# Interface edits in a minibinder against a Streptomyces SnoaL-like protein

The target is a SnoaL-like domain-containing protein from Streptomyces.

Target sequence: MTVPTSREVLEGFLSALQAHGARQAFERYAVEDYVQHNPNAGKGREGAIAYLEEEAAKGGRATVKRIIGDGEMVALHLHMEFADGSPDLAIVDIWRVENGKLVEHWGVAQEISKASVSAMF

Starting minibinder sequence: MTLAELSQRLYAILKEAESGEEAIRRIEAALEEAKDVEPKKRAFYGESARELAKEIDNGNREEVLRTLFPPPL

The two are predicted to dock like this:
Amino acid sequence: MTVPTSREVLEGFLSALQAHGARQAFERYAVEDYVQHNPNAGKGREGAIAYLEEEAAKGGRATVKRIIGDGEMVALHLHMEFADGSPDLAIVDIWRVENGKLVEHWGVAQEISKASVSAMF
Amino acid sequence: MTLAELSQRLYAILKEAESGEEAIRRIEAALEEAKDVEPKKRAFYGESARELAKEIDNGNREEVLRTLFPPPL
Repeated sequence: MTVPTSREVLEGFLSALQAHGARQAFERYAVEDYVQHNPNAGKGREGAIAYLEEEAAKGGRATVKRIIGDGEMVALHLHMEFADGSPDLAIVDIWRVENGKLVEHWGVAQEISKASVSAMF
Repeated sequence: MTLAELSQRLYAILKEAESGEEAIRRIEAALEEAKDVEPKKRAFYGESARELAKEIDNGNREEVLRTLFPPPL
């Protein structure tokens, strides 16, 4: 049997998220005691599901810029846009993967600046 | 239809359509069925999906599939 790489796990999770929504994606790809370091999310996989469903209900889209890593750790670099006109964000999401499952997550965000002298992607 | 159901349908259309014209036709039908979604959100998703549908005809389906609804926060 072949254990998926961390990139493959992340890509499967994102595909399931798009096709079936947060609950199905998390239940398939994340462990029940999933650790989320986002201060606005509740505990465990259930807290992550609730947080993502709440954020998704606000409306938005993300464009994947880079996926980095393939060992235990994988990172997703993305451009976030919001339906309510909130400022765009540059986001990096980082996961730890064990045994083909997402087990832990960190994230950082930076507002997109119109005054930036350099392209932000 | 809920916002989540709309987003899933738009994703399926953009993934499966053979042309931008087919994608646009199916996007418009989905939006007609989604009139109970808040107008601002419905417009955002509609405009985004139409923009991405044009990229299918430009040979940029890989870029289209890099767009996520909802974002994975």

All structures and effects on binding described here are computational predictions, not measurements.

## Pro70Leu

Pro70, in the binder's C-terminal loop, rests against target Leu17. In the Pro70Leu variant, binding is predicted to be stronger than in the starting design.

Leucine keeps that contact and adds a main-chain hydrogen bond with target Gly60, while binder Leu68, Phe69 and Pro71 gain packing against target Leu14, Gln18 and Leu52, respectively. Replacing the rigid ring with a larger aliphatic side chain probably lets the loop settle more closely. This variant becomes the parent sequence, the base for further edits.

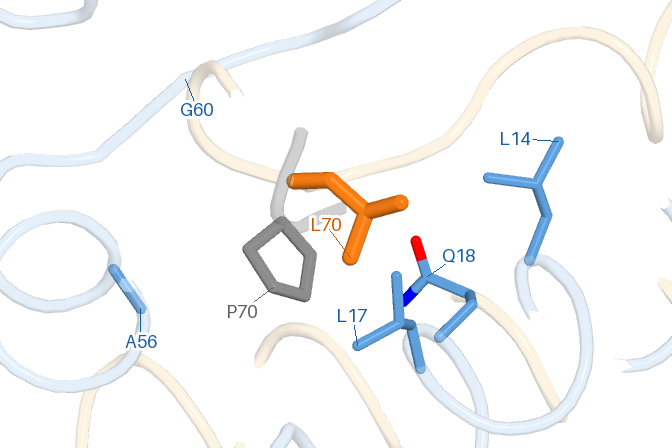
Pro70Leu, with the old side chain in gray, the new one in orange, and target Leu14, Leu17, Gln18, Ala56 and Gly60 in blue. Dashes in these pictures mark polar contacts in a single prediction; some don't hold up in repeat predictions, and the text doesn't count them.

## Tyr45Arg/Glu51Pro/Leu73Thr

In binder helix 3, Tyr45 touches target Gly59 and hydrogen-bonds to the Gly60 backbone, while Glu51 forms a salt bridge with target Arg61. The binder's terminal Leu73 contacts target Gln36, Leu52 and Trp95. Together, the three edits appear to impair predicted binding severely.

No reliable bound arrangement emerges, and the parent sequence stays. Proline may distort the helix as well as removing the salt bridge, but its effect cannot be separated from the other two.

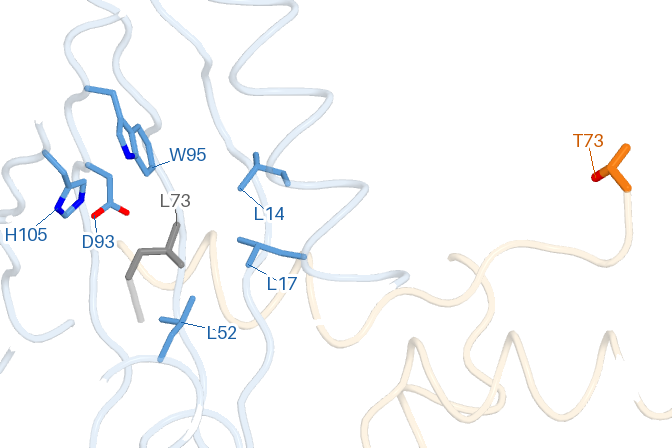
Leu73Thr, with the variant superimposed on the parent pose, near target Leu14, Leu17, Leu52 and Trp95.

## Leu3Phe

Leu3, in binder helix 1, only grazes the target from Ala56 to Gly59. With phenylalanine here, computed affinity worsens sharply.

The ring lies against target Ala57 and Gly59, and binder Leu73 reaches target Leu17. However, binder Phe44 and Phe69 lose their packing against target Gly60 and Gln18, respectively. Extra bulk at this edge may disturb the fit elsewhere, and the edit is dropped.

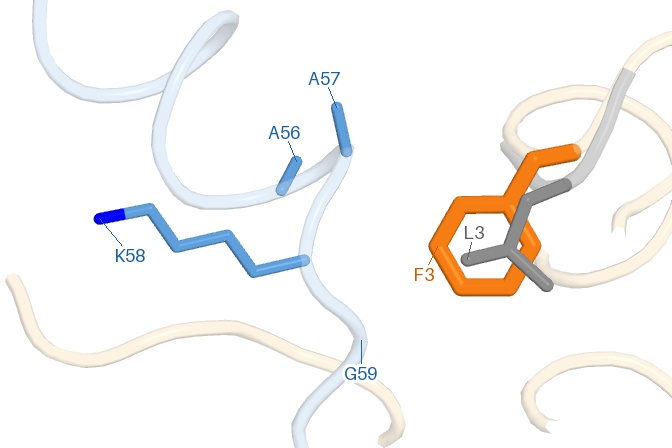
Leu3Phe beside target Ala56, Ala57, Lys58 and Gly59.

## Thr67Glu/Pro71Tyr/Pro72Trp

In the binder loop, Thr67 touches target Arg61; Pro71 meets target Leu52, Glu55 and Ala56; and Pro72 meets target Met80, Phe82 and Ile91. With these edits, the models suggest the binder may well bind less avidly.

Glu67 and Tyr71 only brush the target, and Trp72 finds no lasting partner. Binder Leu70 also leaves target Leu17, which binder Leu73 now touches. The compact prolines may shape the tail in a way large aromatics cannot, although neither is tested alone. The parent sequence is retained.

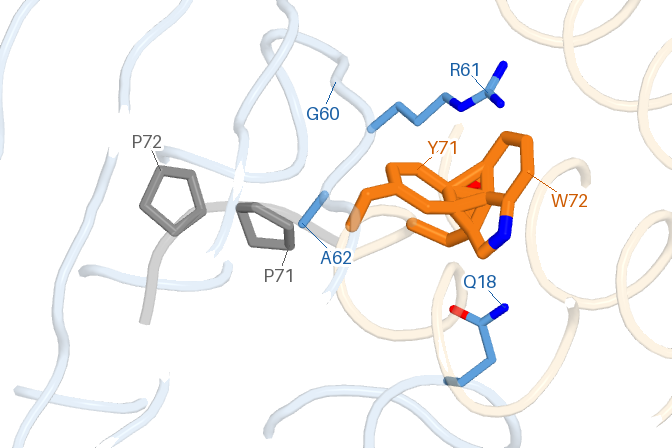
Pro71Tyr and Pro72Trp, with the parent binder superimposed on the variant pose, near target Gln18, Gly60, Arg61 and Ala62.

## Phe44Leu/Tyr45Thr/Phe69Trp

Binder Phe44, in helix 3, covers target Gly60, Arg61 and Glu81 to Ala83. Its neighbor Tyr45 engages target Gly59 and Gly60, and loop residue Phe69 contacts target Gln18. In this variant, the modelled association is far weaker than in the parent sequence.

The binder cannot be placed with confidence, and the edits are discarded. Losing adjacent rings that lie over a glycine-rich surface is a plausible cause, though the bulkier Trp69 may contribute.

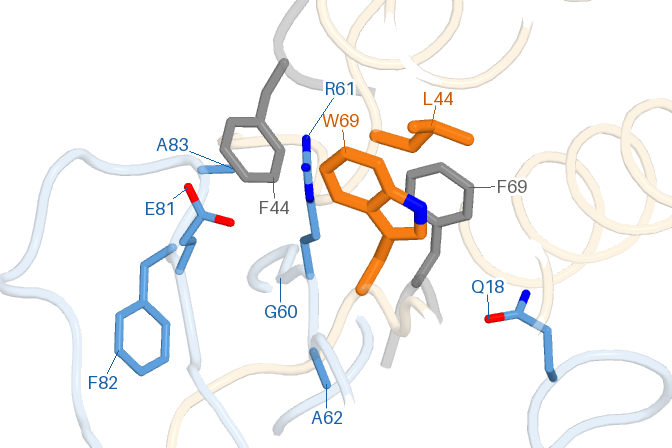
Phe44Leu and Phe69Trp, with the variant superimposed on the parent pose, near target Gln18, Gly60, Arg61 and Phe82.

## Thr67Val

Binder Thr67 lies at the start of the loop, against Arg61 on a target strand. Thr67Val appears to improve predicted binding.

Valine touches both Arg61 and Thr63 of the target. Binder Leu68 gains target Val64, and binder Leu70 takes over contact with target Gln18 from Phe69. Valine keeps threonine's branched, strand-favoring shape but swaps a hydroxyl for a methyl, which probably suits the nonpolar parts of its partners. The edit joins the parent sequence.

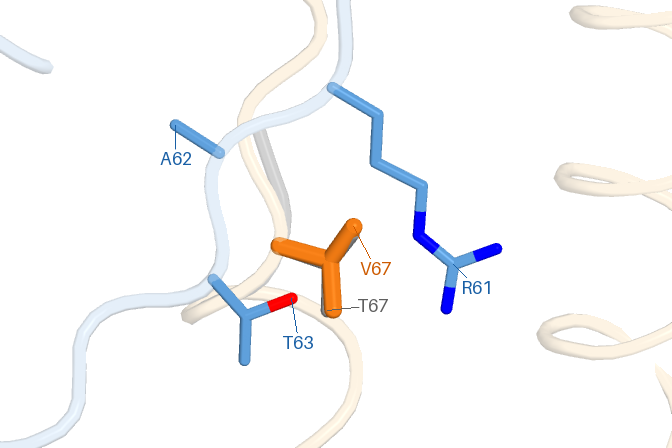
Thr67Val beside target Arg61, Ala62 and Thr63.

## Tyr45Asn/Val67Phe/Leu70Ser

Binder Tyr45 covers target Gly59 and Gly60, Val67 touches target Arg61 and Thr63, and Leu70 lies against target Leu17 and Gln18. On replacing all three, predicted affinity falls steeply.

No dependable complex is obtained, so new contacts cannot be assigned. Small polar residues at 45 and 70 plausibly sacrifice packing, and phenylalanine may crowd position 67. None is carried forward.

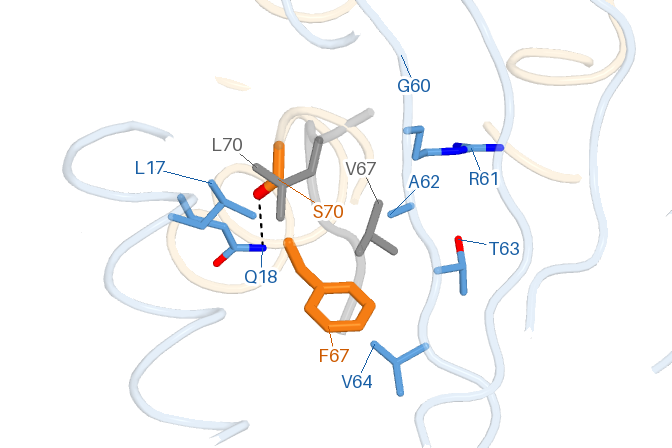
Leu70Ser and Val67Phe with target Leu17, Gln18 and Gly60 to Val64.

## Leu70Ile

Besides touching target Leu17 and Gln18, binder Leu70 shares a main-chain hydrogen bond with target Gly60. With Leu70Ile, the binder is expected to bind about as before.

Isoleucine contacts target Leu17 and Ala62 but loses the Gln18 contact and the Gly60 bond, while the backbone of binder Phe69 regains its bond to target Gln18. These changes may offset one another, suggesting that the Gly60 bond is dispensable. The parent sequence keeps leucine.

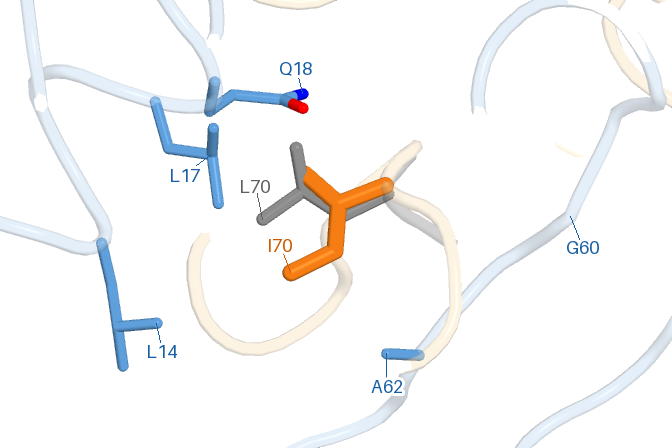
Leu70Ile among target Leu14, Leu17, Gln18, Gly60 and Ala62.

## Lys41His/Leu68Val

Lys41, in binder helix 3, hydrogen-bonds to the backbone of target Ala57 and touches target Lys58 and Ala83. Binder Leu68 nestles among target Leu14, Gln18 and Val64. In the double variant, computed binding is much weaker than in the parent sequence.

His41 bonds to the backbone of target Lys58 instead. Val68 preserves main-chain pairing with target Ala62 but no longer reaches target Leu14 or Val64. The shorter side chain likely leaves this hydrophobic patch underfilled, although histidine may share responsibility. Both edits are dropped.

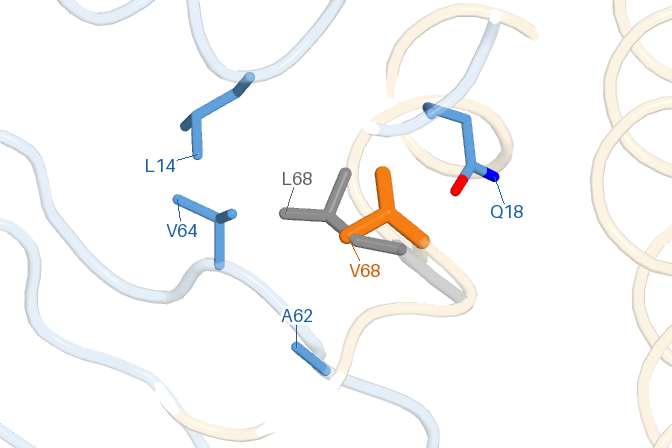
Leu68Val with target Leu14, Gln18, Ala62 and Val64.

## Phe44Tyr/Leu70Ala

Binder Phe44 spans target Gly60, Arg61 and Glu81 to Ala83, while Leu70 contacts target Leu17, Gln18 and Gly60. In the models, this pair of edits appears to impair binding.

Tyr44 loses target Arg61 and Glu81, Ala70 merely skims the surface, and binder Leu68 loses target Leu14. A methyl group is probably too small at 70, and the added hydroxyl may displace the ring at 44. The parent sequence is unchanged.

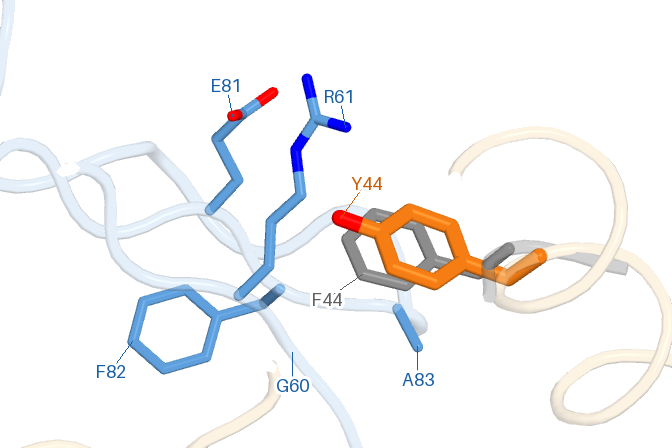
Phe44Tyr beside target Gly60, Arg61, Glu81, Phe82 and Ala83.

## Leu3Lys/Tyr11Asp/Leu68Val

In binder helix 1, Leu3 touches target Ala57 and Tyr11 covers target Gln18 and Ala19. Binder Leu68 contacts target Leu14, Gln18 and Val64. With the three edits, modelled affinity worsens greatly.

Lys3 hydrogen-bonds to the backbone of target Ala56, Asp11 retains only target Gln18, and Val68 again loses target Leu14 and Val64. Binder Tyr45 also loses its packing. The recurrence points toward a need for leucine's reach at 68 without isolating it, and the variant is set aside.

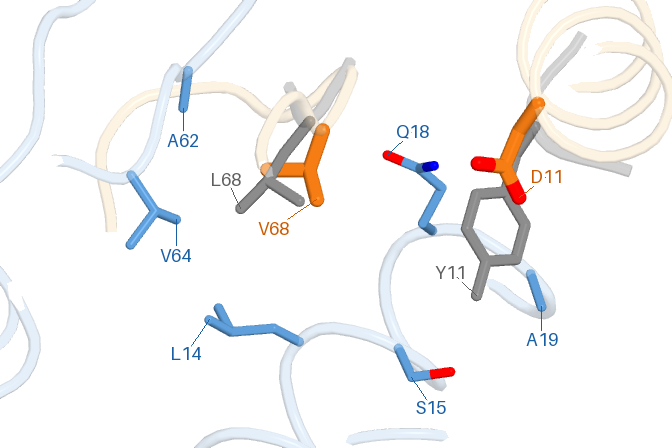
Leu68Val and Tyr11Asp near target Leu14, Gln18, Ala19 and Val64.

## Lys40Arg/Arg66Pro

Lys40, in binder helix 3, touches target Asp84, and Arg66, in binder helix 4, shares a main-chain hydrogen bond with target Val64. With both edits, the binder is predicted to bind less avidly.

Arg40 adds hydrogen bonds to the target backbone at Ala83 and Asp84. Pro66 keeps the main-chain bond and touches target Thr63 and Val64. Meanwhile, binder Gln8, Tyr11 and Leu68 lose target His20, Ala19 and Gln18, respectively. Local gains may thus come at the expense of the fit along that target helix. Neither edit is kept.

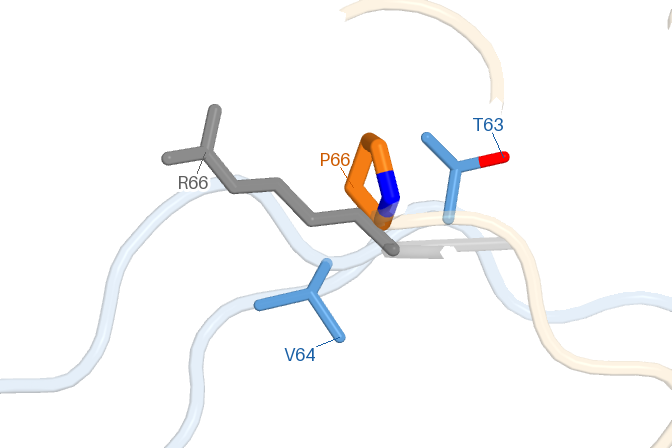
Arg66Pro beside target Thr63 and Val64.

## Ser48Trp/Pro71Leu/Leu73Asp

Ser48, in binder helix 3, hydrogen-bonds to target Arg61. In the binder's tail, Pro71 meets target Leu52, Glu55 and Ala56, and Leu73 sits among target Leu17, Leu52 and Trp95. In this variant, predicted binding is far weaker than in the parent sequence.

The binder shifts on the target. Trp48 lies against target Gly60, Arg61 and Glu81, Leu71 moves to the target stretch from Gln18 to Gly21, and Asp73 makes no persistent contact. A carboxylate is probably unwelcome in the hydrophobic site, and the other edits may also drive the movement. All three are discarded.

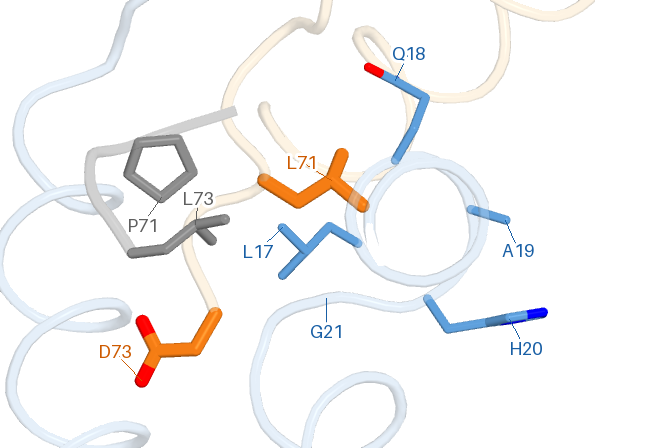
Pro71Leu and Leu73Asp, with the parent binder superimposed on the variant pose, near target Leu17 to Gly21.

## Ile24Arg

Ile24, in binder helix 2, has no stable contact with the target. Ile24Arg appears to have essentially no effect on computed binding.

Arginine likewise finds no partner, presumably because the position lies away from the interface. The parent sequence keeps isoleucine.

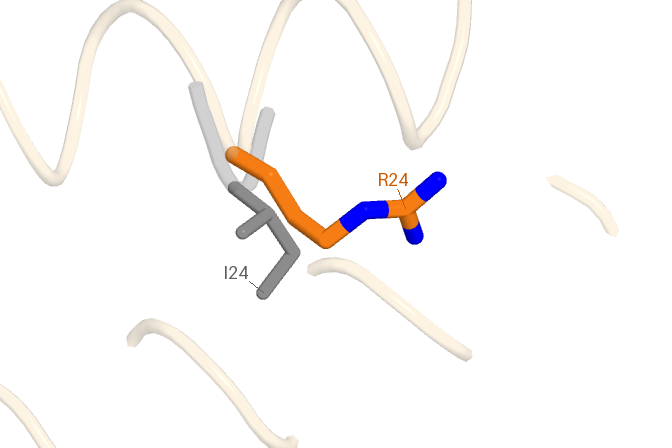
Ile24Arg, with no target residue near enough to be drawn.

## Lys40Arg/Arg66Phe

Binder Lys40, next to target Asp84, again becomes arginine, while Arg66, paired with the backbone of target Val64, becomes phenylalanine. Predicted affinity worsens.

Arg40 repeats its extra backbone bonds, and Phe66 adds packing against target Val64. Binder Tyr45 and Pro72 lose packing against target Gly60 and Ile91, respectively. Either the shared Lys40Arg or the loss of a flexible, positive residue at 66 could explain both this variant and its proline counterpart. The parent sequence stands.

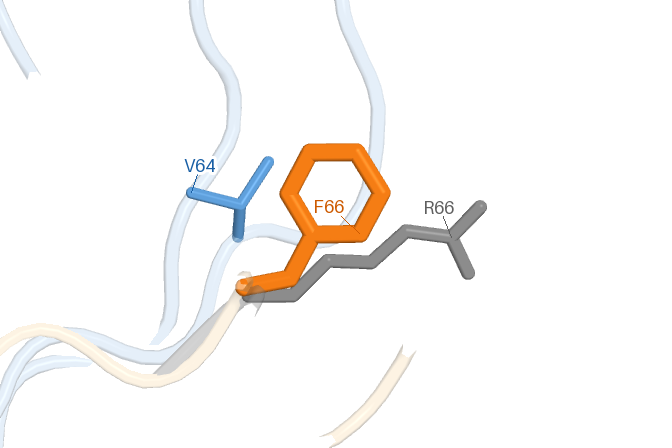
Arg66Phe beside target Val64.

## Glu21Arg/Arg66Lys/Leu70Ile

Glu21, in binder helix 2, lies off the interface. Binder Arg66 pairs with target Val64, and Leu70 contacts target Leu17, Gln18 and Gly60. With these edits, the models suggest the binder may well bind more avidly.

Arg21 stays out of contact, Lys66 preserves the main-chain bond, and Ile70 touches target Leu17, Gln18 and Ala62. The backbones of binder Ser7 and Phe69 gain hydrogen bonds to target Gln18. Since Leu70Ile alone is about neutral, the gain likely involves the other edits or the combination, though the contacts do not show how. All three enter the parent sequence.

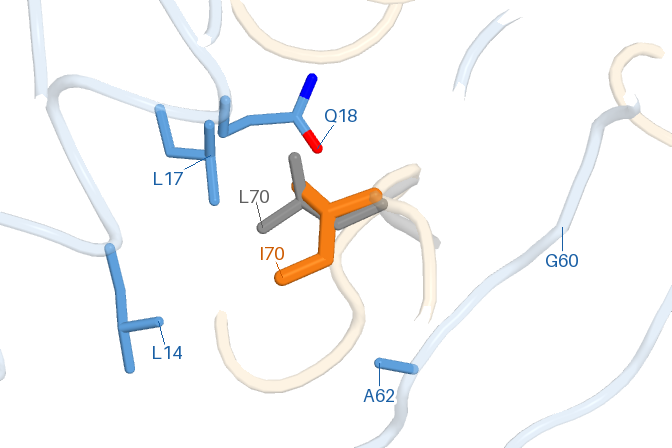
Leu70Ile in the triple variant, with target Leu14, Leu17, Gln18, Gly60 and Ala62.

## Tyr11Thr/Phe69Tyr

Binder Tyr11 covers target Gln18 and Ala19, while Phe69 leans on target Arg61 and bonds through its backbone to target Gln18. In this variant, the modelled association is stronger than in the parent sequence.

Thr11 touches only target Gln18, Tyr69 keeps phenylalanine's contacts, and binder Leu68 regains target Val64. That restored packing may help, but the new side chains make no hydrogen bond to the target that would explain the result. Both edits are carried forward.

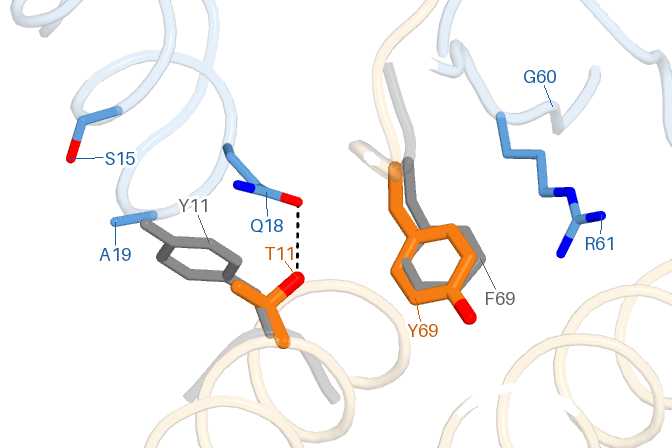
Phe69Tyr and Tyr11Thr near target Ser15, Gln18, Ala19, Gly60 and Arg61.

## Phe44His

Binder Phe44 bridges two target segments, Gly60 to Arg61 and Glu81 to Ala83. Phe44His appears to impair predicted binding severely.

Histidine retains only target Ala83, and a new main-chain bond between binder Ile70 and target Gly60 does not compensate. The site seems to favor a broad, nonpolar ring, consistent with the variants containing leucine or tyrosine here. Phenylalanine stays.

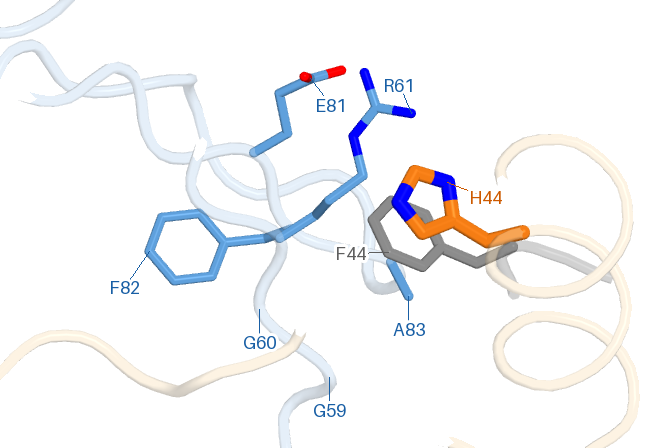
Phe44His with target Gly59 to Arg61 and Glu81 to Ala83.

## Tyr45Ile/Leu52Phe

In binder helix 3, Tyr45 touches target Gly59 and hydrogen-bonds to the Gly60 backbone, while binder Leu52 only brushes target Arg61. With both replaced, computed affinity drops sharply.

Phe52 now rests on target Arg61, but Ile45 has no consistent partner, and binder Leu3 and Leu68 lose target Ala57 and Val64, respectively. Isoleucine lacks tyrosine's reach and hydroxyl, which is the likelier cause, though it is not isolated. The edits are not kept.

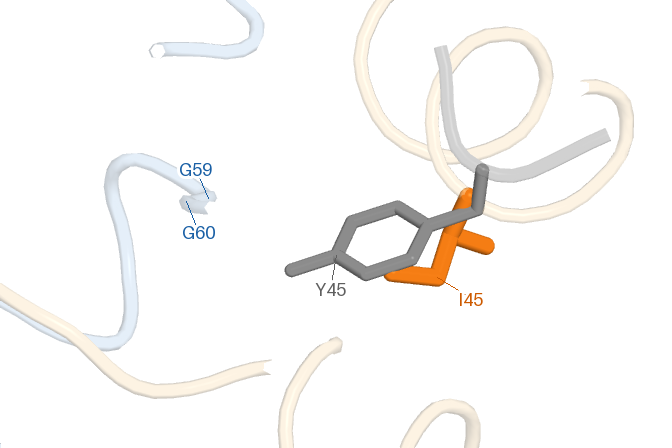
Tyr45Ile beside target Gly59 and Gly60.

## The resulting design

The best design carries Tyr11Thr/Glu21Arg/Arg66Lys/Thr67Val/Phe69Tyr/Pro70Ile. It is predicted to bind far better than the starting design, and its interface is modelled with confidence.

Final sequence: MTLAELSQRLTAILKEAESGREAIRRIEAALEEAKDVEPKKRAFYGESARELAKEIDNGNREEVLKVLYIPPL

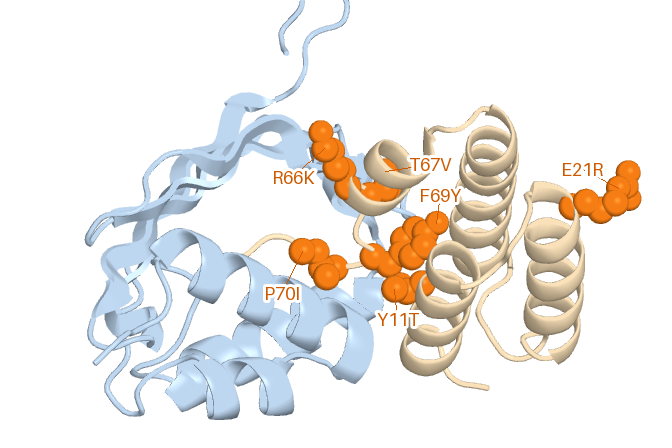
The final complex, with the target in pale blue, the binder in pale orange, and side chains that differ from the start as orange spheres.

## What the predictions favor

Binder helix 3 and the C-terminal loop carry most of the interface. On the helix, the predictions favor phenylalanine at 44, spanning target Gly60, Arg61 and Glu81 to Ala83, and tyrosine at 45, bonding to target Gly60. Every variant lacking Tyr45 fares far worse, although each has other edits. The best design also keeps Lys41 against the backbone of target Ala57, and Ser48 and Glu51 as polar partners for target Arg61.

The favored binder pairs its backbone at 66 and 68 with target Val64 and Ala62. It has lysine at 66, valine at 67, leucine at 68 to reach target Leu14 and Val64, tyrosine at 69, and leucine or isoleucine at 70 against target Leu17. Its Pro71, Pro72 and Leu73 then meet the hydrophobic surface formed by target Leu52, Met80, Phe82 and Trp95.

Single edits argue against phenylalanine at binder position 3, histidine at 44 and proline at 70. Combined edits argue more tentatively against shortening 68 or 70, replacing the prolines at 71 and 72, making 73 polar, or pairing arginine at 40 with proline or phenylalanine at 66.